Substitutions in a nanobody directed at a Bacillaceae pathogenicity locus protein

The target was a pathogenicity locus protein from Bacillaceae, or possibly one domain of it: MKTKSMKRPKLPLTTEEKALLRKVKLKISDISRVDAEDLAIIINASYERALTLRGLAQFQMIPSIGVRLSEDLVYKLELYHLNDMKKMDGATLLNQLEEKLGYWTDPCVEDQLRCVIHHANHPNSDKQWHDFTDERKAFRKEYGYPISRPRKAWHDKRDG

The starting binder was a nanobody (VHH): QVQLQESGGGLVQAGGSLRLSCAASRSLNRSVDINWYRQPPGMQRELVATIDGLDKTKYADSVKGRFTISRDRARNTVYLQMNSLKPEDTGVYYCNARLYVRFSGEELDYWGQGTQVTVSS

In silico complex, binder last:
């Protein structure tokens, strides 16, 4: 059972954009699969905004992946499509995210990134982020984190 | 939204040729058909030619063999080459972009303002 049909991504759509989607009977749950150029025409938006919205929708359709990580992928890492992540490395991607954020993250964030990359390569998988915890622990035990890792912790920021 | 601008109309003698252009305000993808319609004086608008997103073409019977629709994707422009023109080809020619919305089956239509073609005998 794929959870896509039960998920409705949280997207920063304007009132006008929502009305345009209703006019053509396009569901918010369908946005992840719409061509970004078509979406731009449909909602009367720039191609860049359409890429952002579709990227946010696409990542949120992944099992156990929510809006918060999807926003980091799109806004912090400028990733807009799952297919662009097929050859990425989860540990490297976490290091890049922490550099952009300026603080080190809850360890489960890397598990979520590894989950996203897995789903880029295995679209029909039902794995969730916690299925990648042992893999992350083993990697970080052997290789650690880069010397340049931010010293400030995620829980030192009013994050939460 | 898509803005369409037609050009190339005018007055021509029967047997002559014209090439109409339809410039689009943005690149159009494989989901968009481009159509030429014409409205003869005092008559309803009628479909003349279509080029779909895969560059397949269709023509009204009345223009087959005389008109050719083509596309320059780099310039976001569609052309209608009109040869062997007849007085009955006289009318206002409109460019139309039609987007088929997947999953819903709805269509969005965008129209140009039209260009006058007059064929004198």
């Amino acid at each position: 059972m794929k959870t896509k049909s039960m998920k409705r991504p949280k997207l920063p759509l304007t009132t006008e954009e929502k009305a345009l989607l209703r006019k053509v009977k396009l569901k918010i749950s369908d946005i992840s699969r719409v061509d970004a150029e078509d979406l731009a025409i449909i909602i009367n938006a720039s191609y860049e905004r359409a890429l952002t919205l579709r990227g946010l929708a696409q990542f949120q359709m992944i099992p156990s992946i929510g809006v918060r990580l999807s926003e980091d992928l799109v806004y912090k890492l400028e990733l807009y499509h799952l297919n662009d992540m097929k050859k990425m490395d989860g540990a490297t991607l976490l290091n890049q995210l922490e550099e952009k954020l300026g603080y080190w993250t809850d360890p489960c964030v890397e598990d979520q990134l590894r989950c996203v990359i897995h789903h880029a390569n295995h679209p029909n998988s039902d794995k969730q982020w916690h299925d990648f915890t042992d893999e992350r622990k083993a990697f970080r035990k052997e290789y650690g984190y880069p010397i340049s890792r931010p010293r400030k912790a995620w829980h030192d920021k009013r994050d939460g | 939204q898509v803005q369409l601008q037609e050009s190339g109309g005018g007055l021509v003698q029967a047997g002559g040729s014209l090439r109409l252009s339809c410039a689009a305000s943005r690149s159009l993808n494989r989901s968009v058909d481009i159509n030429w319609y014409r409205q003869p004086p005092g008559m309803q608008r009628e479909l003349v030619a279509t080029i779909d997103g895969l560059d397949k073409t269709k023509y009204a019977d009345s223009v087959k063999g005389r008109f050719t629709i083509s596309r320059d994707r780099a310039r976001n422009t569609v052309y209608l080459q009109m040869n062997s023109l007849k007085p009955e080809d006289t009318g206002v020619y409109y460019c139309n972009a039609r987007l088929y919305v997947r999953f819903s089956g709805e269509e969005l239509d965008y129209w140009g303002q039209g260009t006058q073609v007059t064929v004198s005998s």

The site on the target combined hydrophobic residues (Val24, Leu26, Val34, Ile41 and Ile42) with charged ones, including Lys25, Arg33, Glu37 and Asp38, spread over helices and loops. The nanobody approached it mainly through its CDR1 and CDR3 loops. Residues are numbered sequentially along each chain, without an antibody numbering scheme. However plausible they seem, all structures and binding effects described here were computed, and none was measured.

1. The first step changed serine 31 to aspartate in CDR1, where the serine had formed a hydrogen bond with the target's Asp38. For this variant, predicted association was disfavored relative to the starting design. No reliable bound structure emerged. The likely cause was repulsion between the new carboxylate and that of Asp38.

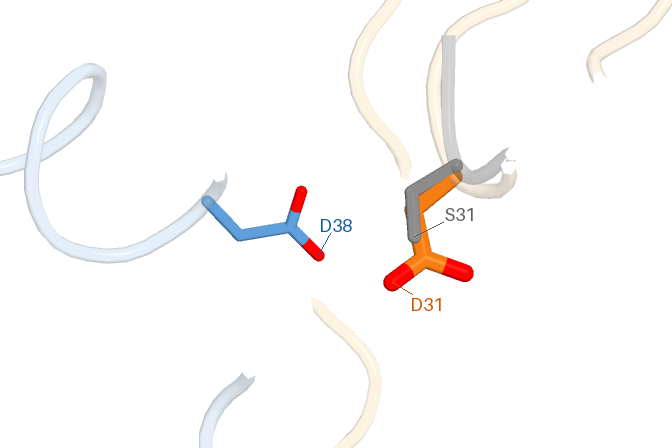
Serine 31 to aspartate beside the target's Asp38, with the old side chain gray, the new one orange and target residues blue. The close-ups each come from a single predicted structure, whose polar contacts are dashed; some don't hold up in repeat predictions, and the text doesn't count them.

2. The same hydrogen-bonding residue was next changed from serine 31 to threonine. The substitution was predicted to be neutral for binding and was not kept. Threonine retained the bond to the target's Asp38, against which the binder's Leu99 now also packed. The hydroxyl appeared to be the useful feature, with room for an extra methyl group.

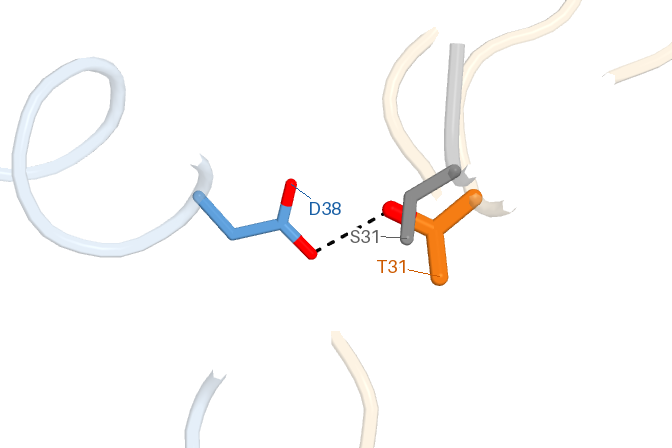
Serine 31 to threonine, with the target's Asp38.

3. In CDR3, the substitution of leucine 108 to serine replaced a side chain that had packed against the target's Val24 and Ile42. The variant was predicted to have much lower affinity, and it could not be placed on the target with confidence. A small polar residue probably left these hydrophobic side chains poorly covered.

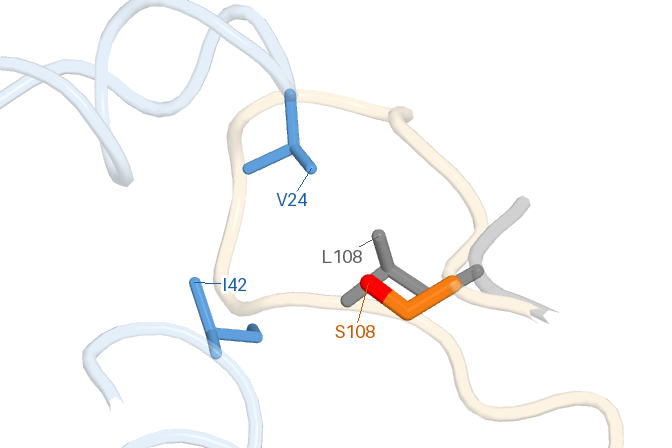
Leucine 108 to serine, overlaid on the earlier design's pose, with the target's Val24 and Ile42.

4. This step changed valine 101 to arginine, at another CDR3 position resting on the target's Val24 and Ile42. The substitution weakened predicted binding, and the binder's placement became uncertain. A long, charged side chain was presumably hard to accommodate where a compact hydrophobic one had fitted.

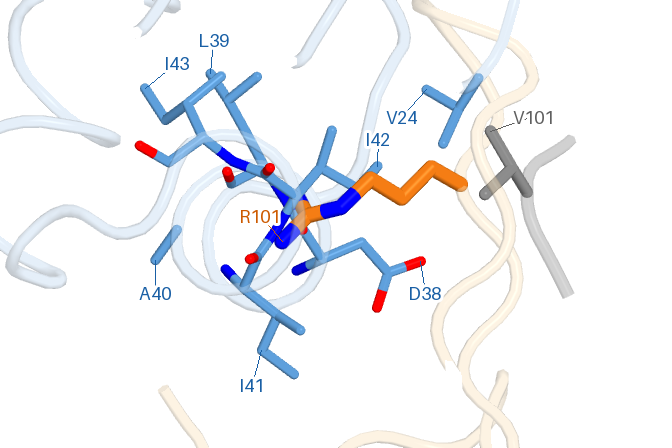
Valine 101 to arginine, overlaid on the earlier design's pose, with the target's Val24 and Asp38 through Ile43.

5. Two CDR3 substitutions were made together, phenylalanine 103 to glutamine and serine 104 to lysine. The phenylalanine had touched the target's Leu26, Asp30, Arg33 and Val34, while the serine had hydrogen-bonded to the Val24 backbone and lain against Lys25. Predicted association was strongly disfavored relative to the starting design, and no dependable complex was obtained. Lost hydrophobic packing or a new positive charge beside Lys25 could have been responsible; the step did not separate them.

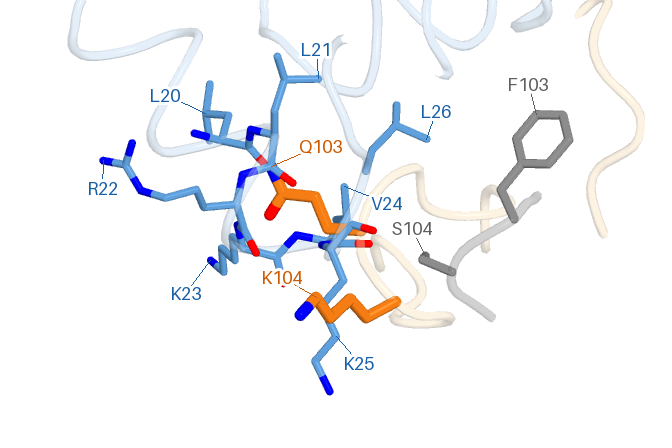
Phenylalanine 103 to glutamine and serine 104 to lysine, overlaid on the earlier design's pose, with the target's Leu20 through Leu26.

6. The substitution of tyrosine 110 to phenylalanine removed the hydroxyl from a CDR3 ring that had packed on the target's Ile41. It was predicted to be favorable for binding, and the variant became the best design so far. The ring still met Ile41, although the binder's Phe103 lost contact with the target's Asp30. The hydroxyl had shown no hydrogen bond to the target, so a wholly nonpolar ring may have suited this spot better.

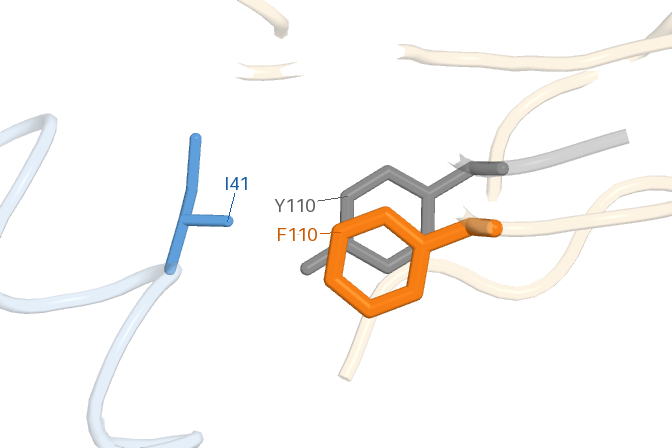
Tyrosine 110 to phenylalanine, with the target's Ile41.

7. The next step combined arginine 26 to valine in CDR1 with valine 101 to tryptophan. The arginine had lain against the target's Ala40 and Ile41 and hydrogen-bonded to the Ala45 backbone; the valine had covered Val24 and Ile42. The variant's computed affinity was far below that of the best design so far, and its bound position was unresolved. Tryptophan may have been too bulky, though the loss of the arginine could also have contributed.

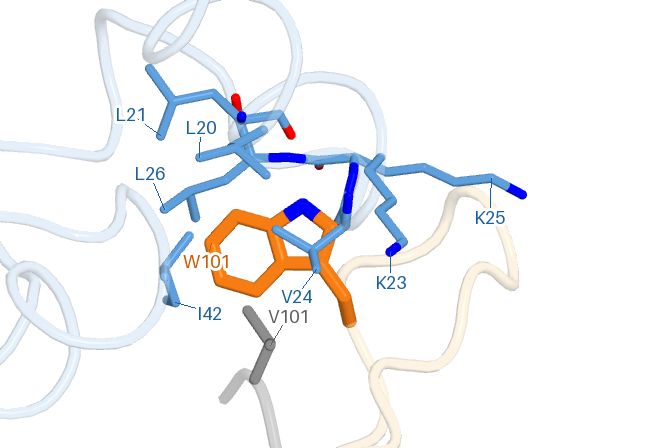
Valine 101 to tryptophan, overlaid on the earlier design's pose, with target residues including Val24, Leu26 and Ile42.

8. Arginine 26 to glutamine was paired with glutamate 106 to glutamine. Besides the arginine's contacts, this affected a CDR3 glutamate that had packed on the target's Val24 and Lys25 and formed a salt bridge with the latter. The pair left predicted binding essentially as it was and was not kept. The binder's Gln26 only grazed the target's Ile41, while Gln106 retained the packing without the salt bridge. Neither charge seemed essential, at least when both were removed together.

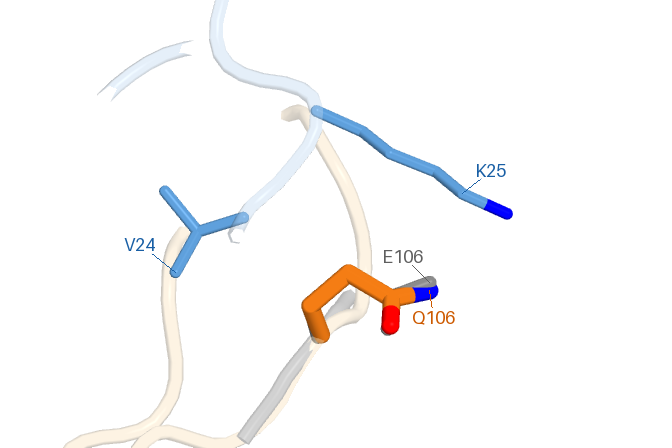
Glutamate 106 to glutamine, with the target's Val24 and Lys25.

9. The substitution of arginine 26 to lysine preserved the charge of the residue contacting the target's Ala40, Ile41 and Ala45. Predicted association was on par with the best design so far, which was retained. Lysine kept the hydrogen bond to the Ala45 backbone but gave up the packing. Elsewhere, the binder's Phe103 regained the target's Asp30, and Leu108 lost Ile42. The arginine's packing thus appeared dispensable.

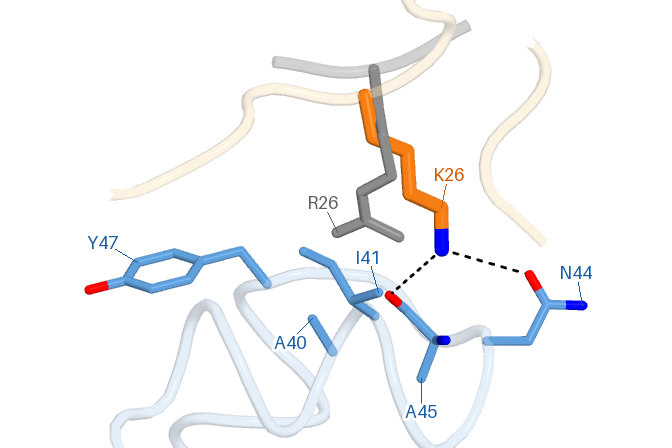
Arginine 26 to lysine, with the target's Ala40, Ile41, Asn44, Ala45 and Tyr47.

10. This step changed phenylalanine 103 to leucine, replacing a ring that had rested on the target's Leu26, Arg33 and Val34. The substitution was computed to be favorable for binding and was carried forward alongside Phe110. Leucine kept Leu26 and Arg33, and touched Asp30 in place of Val34. A smaller aliphatic side chain may have fitted this surface more easily.

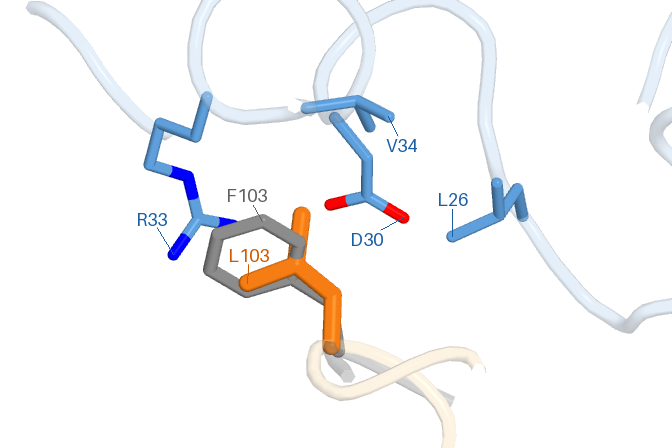
Phenylalanine 103 to leucine, with the target's Leu26, Asp30, Arg33 and Val34.

11. Leucine 103 to tryptophan was combined with glutamate 106 to threonine. The leucine had touched the target's Leu26, Asp30 and Arg33, and the glutamate had packed on Val24 and Lys25 while forming its salt bridge. The variant was predicted to have much lower affinity. Tryptophan lay against Arg33 and Val34 and hydrogen-bonded to the Arg33 backbone, but left Leu26 and Asp30. Threonine kept the packing and traded the salt bridge for a hydrogen bond to the Val24 backbone. The new bonds apparently did not compensate, and since step 8 had tolerated losing the salt bridge, tryptophan was the likelier, though unproven, cause.

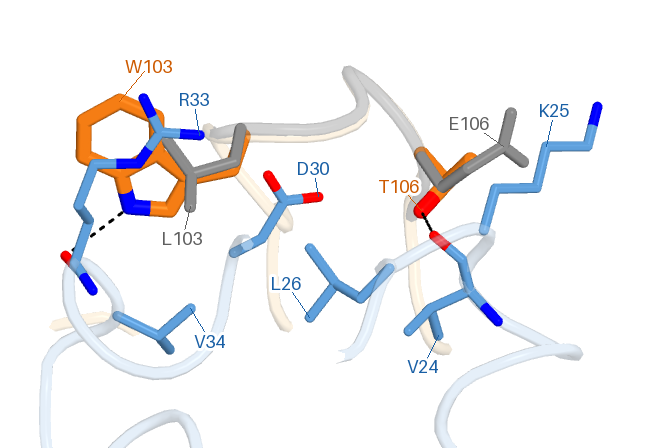
Leucine 103 to tryptophan and glutamate 106 to threonine, with the target's Val24, Lys25, Leu26, Asp30, Arg33 and Val34.

12. The substitution of phenylalanine 110 to tyrosine restored the hydroxyl to the ring on the target's Ile41. It weakened predicted binding relative to the best design so far. The ring still packed on Ile41, and the binder's Gln1 gained packing on the target's Asn44. These contacts did not explain the loss, but the result agreed with step 6, now with leucine at position 103.

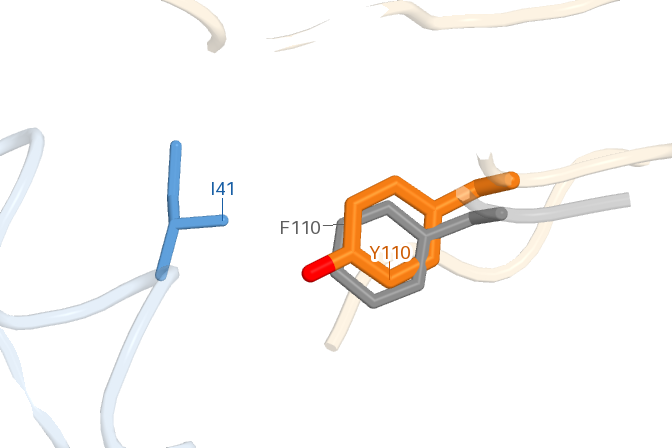
Phenylalanine 110 to tyrosine, with the target's Ile41.

13. In CDR1, leucine 28 to lysine accompanied asparagine 29 to phenylalanine. The leucine had only brushed the target's Ile41, whereas the asparagine had packed on Glu37 and hydrogen-bonded to Asp38. Modelled association was disfavored relative to the best design so far. Lysine made only glancing contact with Glu37 and Ile41, and phenylalanine found no stable partner. The binder's Arg26 also lost Ile41, while Leu99 gained Asp38. The missing hydrogen bond was a plausible cause, though neither substitution was tested alone.

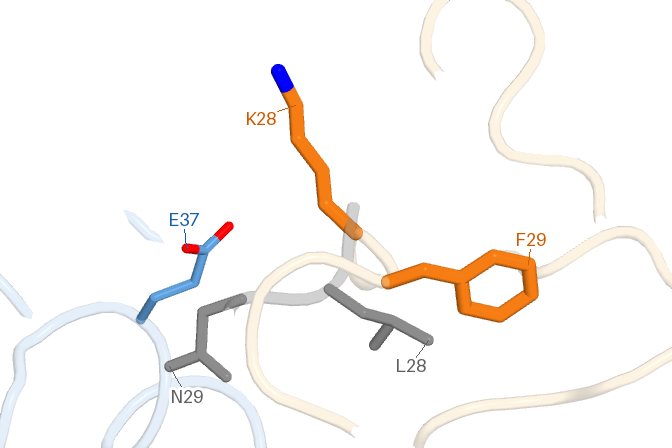
Leucine 28 to lysine and asparagine 29 to phenylalanine, with the earlier binder overlaid on the new pose and the target's Glu37 drawn.

14. Asparagine 29 to serine was paired with serine 104 to threonine. The asparagine had engaged the target's Glu37 and Asp38, and the serine had engaged Lys25 and the Val24 backbone. The pair was predicted to be favorable for binding, and both were carried forward. Each new residue preserved its predecessor's hydrogen bond and packing, and Thr104 also reached the target's Leu26. The binder's Leu99 gained Asp38, while Leu103 lost Asp30. Threonine's extra methyl group may have helped, but the gain could be assigned only to the pair.

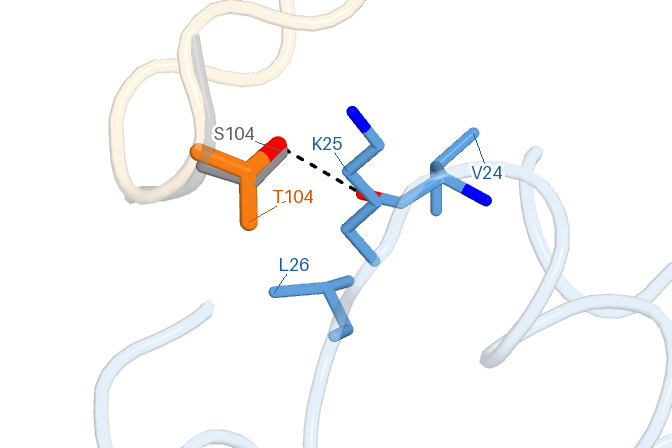
Serine 104 to threonine, with the target's Val24, Lys25 and Leu26.

15. The substitution of leucine 103 to valine shortened the side chain lying on the target's Leu26 and Arg33. The variant was predicted to preserve affinity and was not adopted. Valine kept both contacts and added Asp30, and the binder's Arg102 formed a salt bridge with the target's Asp35. Either modest aliphatic residue seemed adequate, and the added contacts brought no clear benefit.

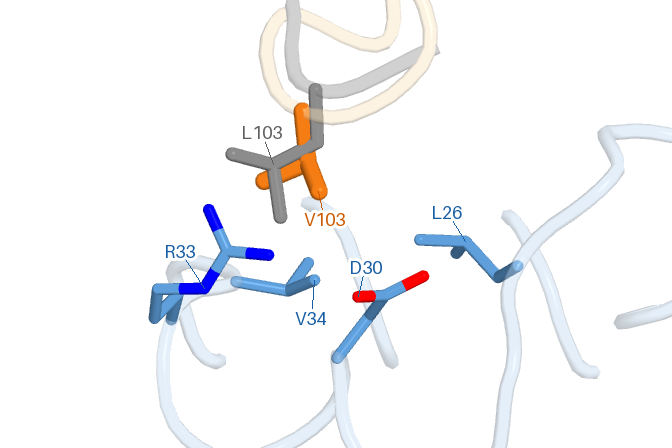
Leucine 103 to valine, with the target's Leu26, Asp30, Arg33 and Val34.

16. This step changed arginine 102 to glutamate, reversing the charge of a CDR3 residue that had scarcely met the target's Arg33. It left predicted binding about as it was and was not kept. Glutamate made no persistent contact with the target, suggesting that the position was too peripheral to exploit the opposite charge.

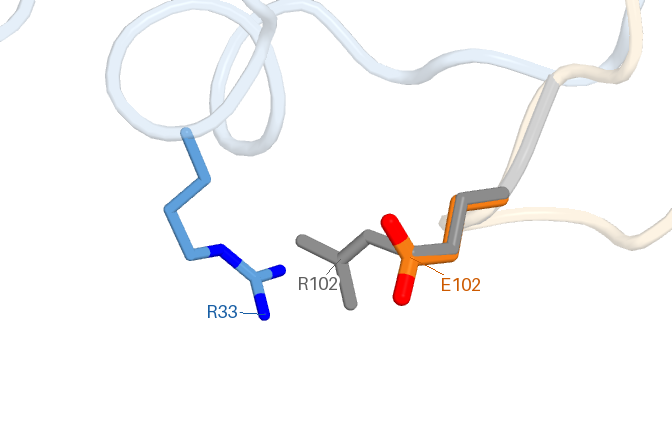
Arginine 102 to glutamate, with the target's Arg33.

17. The substitution of isoleucine 34 to valine altered a CDR1 residue with no stable target contact. Predicted association was on par with the best design so far, which remained unchanged. Valine likewise stayed clear of the target, as expected of a conservative change outside the interface.

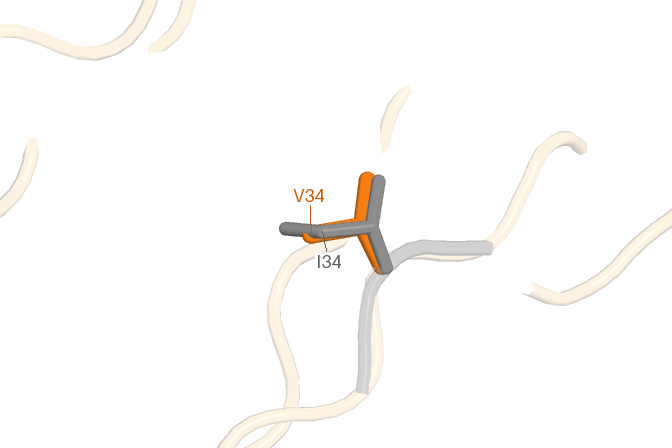
Isoleucine 34 to valine, with no target residue near enough to be drawn.

The best design overall came from step 14 and carried asparagine 29 to serine, phenylalanine 103 to leucine, serine 104 to threonine and tyrosine 110 to phenylalanine. It was predicted to bind far better than the starting nanobody, with a confidently modelled interface.

Its sequence was: QVQLQESGGGLVQAGGSLRLSCAASRSLSRSVDINWYRQPPGMQRELVATIDGLDKTKYADSVKGRFTISRDRARNTVYLQMNSLKPEDTGVYYCNARLYVRLTGEELDFWGQGTQVTVSS

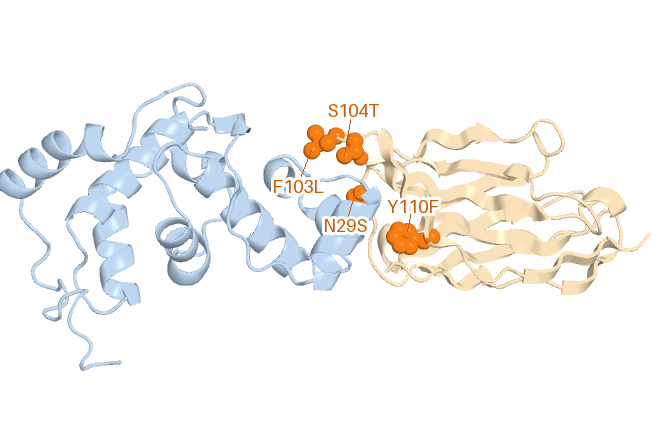
The final complex, with the target pale blue, the binder pale orange and the side chains that differ from the start shown as orange spheres.

Taken together, the predictions favored a hydrophobic CDR3 face, with the binder's Leu99, Val101, Leu108 and Phe110 covering the target's Val24, Ile41 and Ile42. Binder position 110 preferred phenylalanine to tyrosine, and position 103 suited leucine or valine against the target's Leu26 and Arg33. Around this face they favored small hydrogen-bonding residues: serine at 29 and serine or threonine at 31 for the target's Asp38, and threonine at 104 for the Val24 backbone, although positions 29 and 104 improved only as a pair. The charges at binder positions 26, 102 and 106 appeared less important.

The predictions argued against aspartate at binder position 31, arginine at 101 and serine at 108. With less certainty, because each came with a second substitution, they also disfavored tryptophan at 101 or 103, glutamine at 103, lysine at 104 and phenylalanine at 29.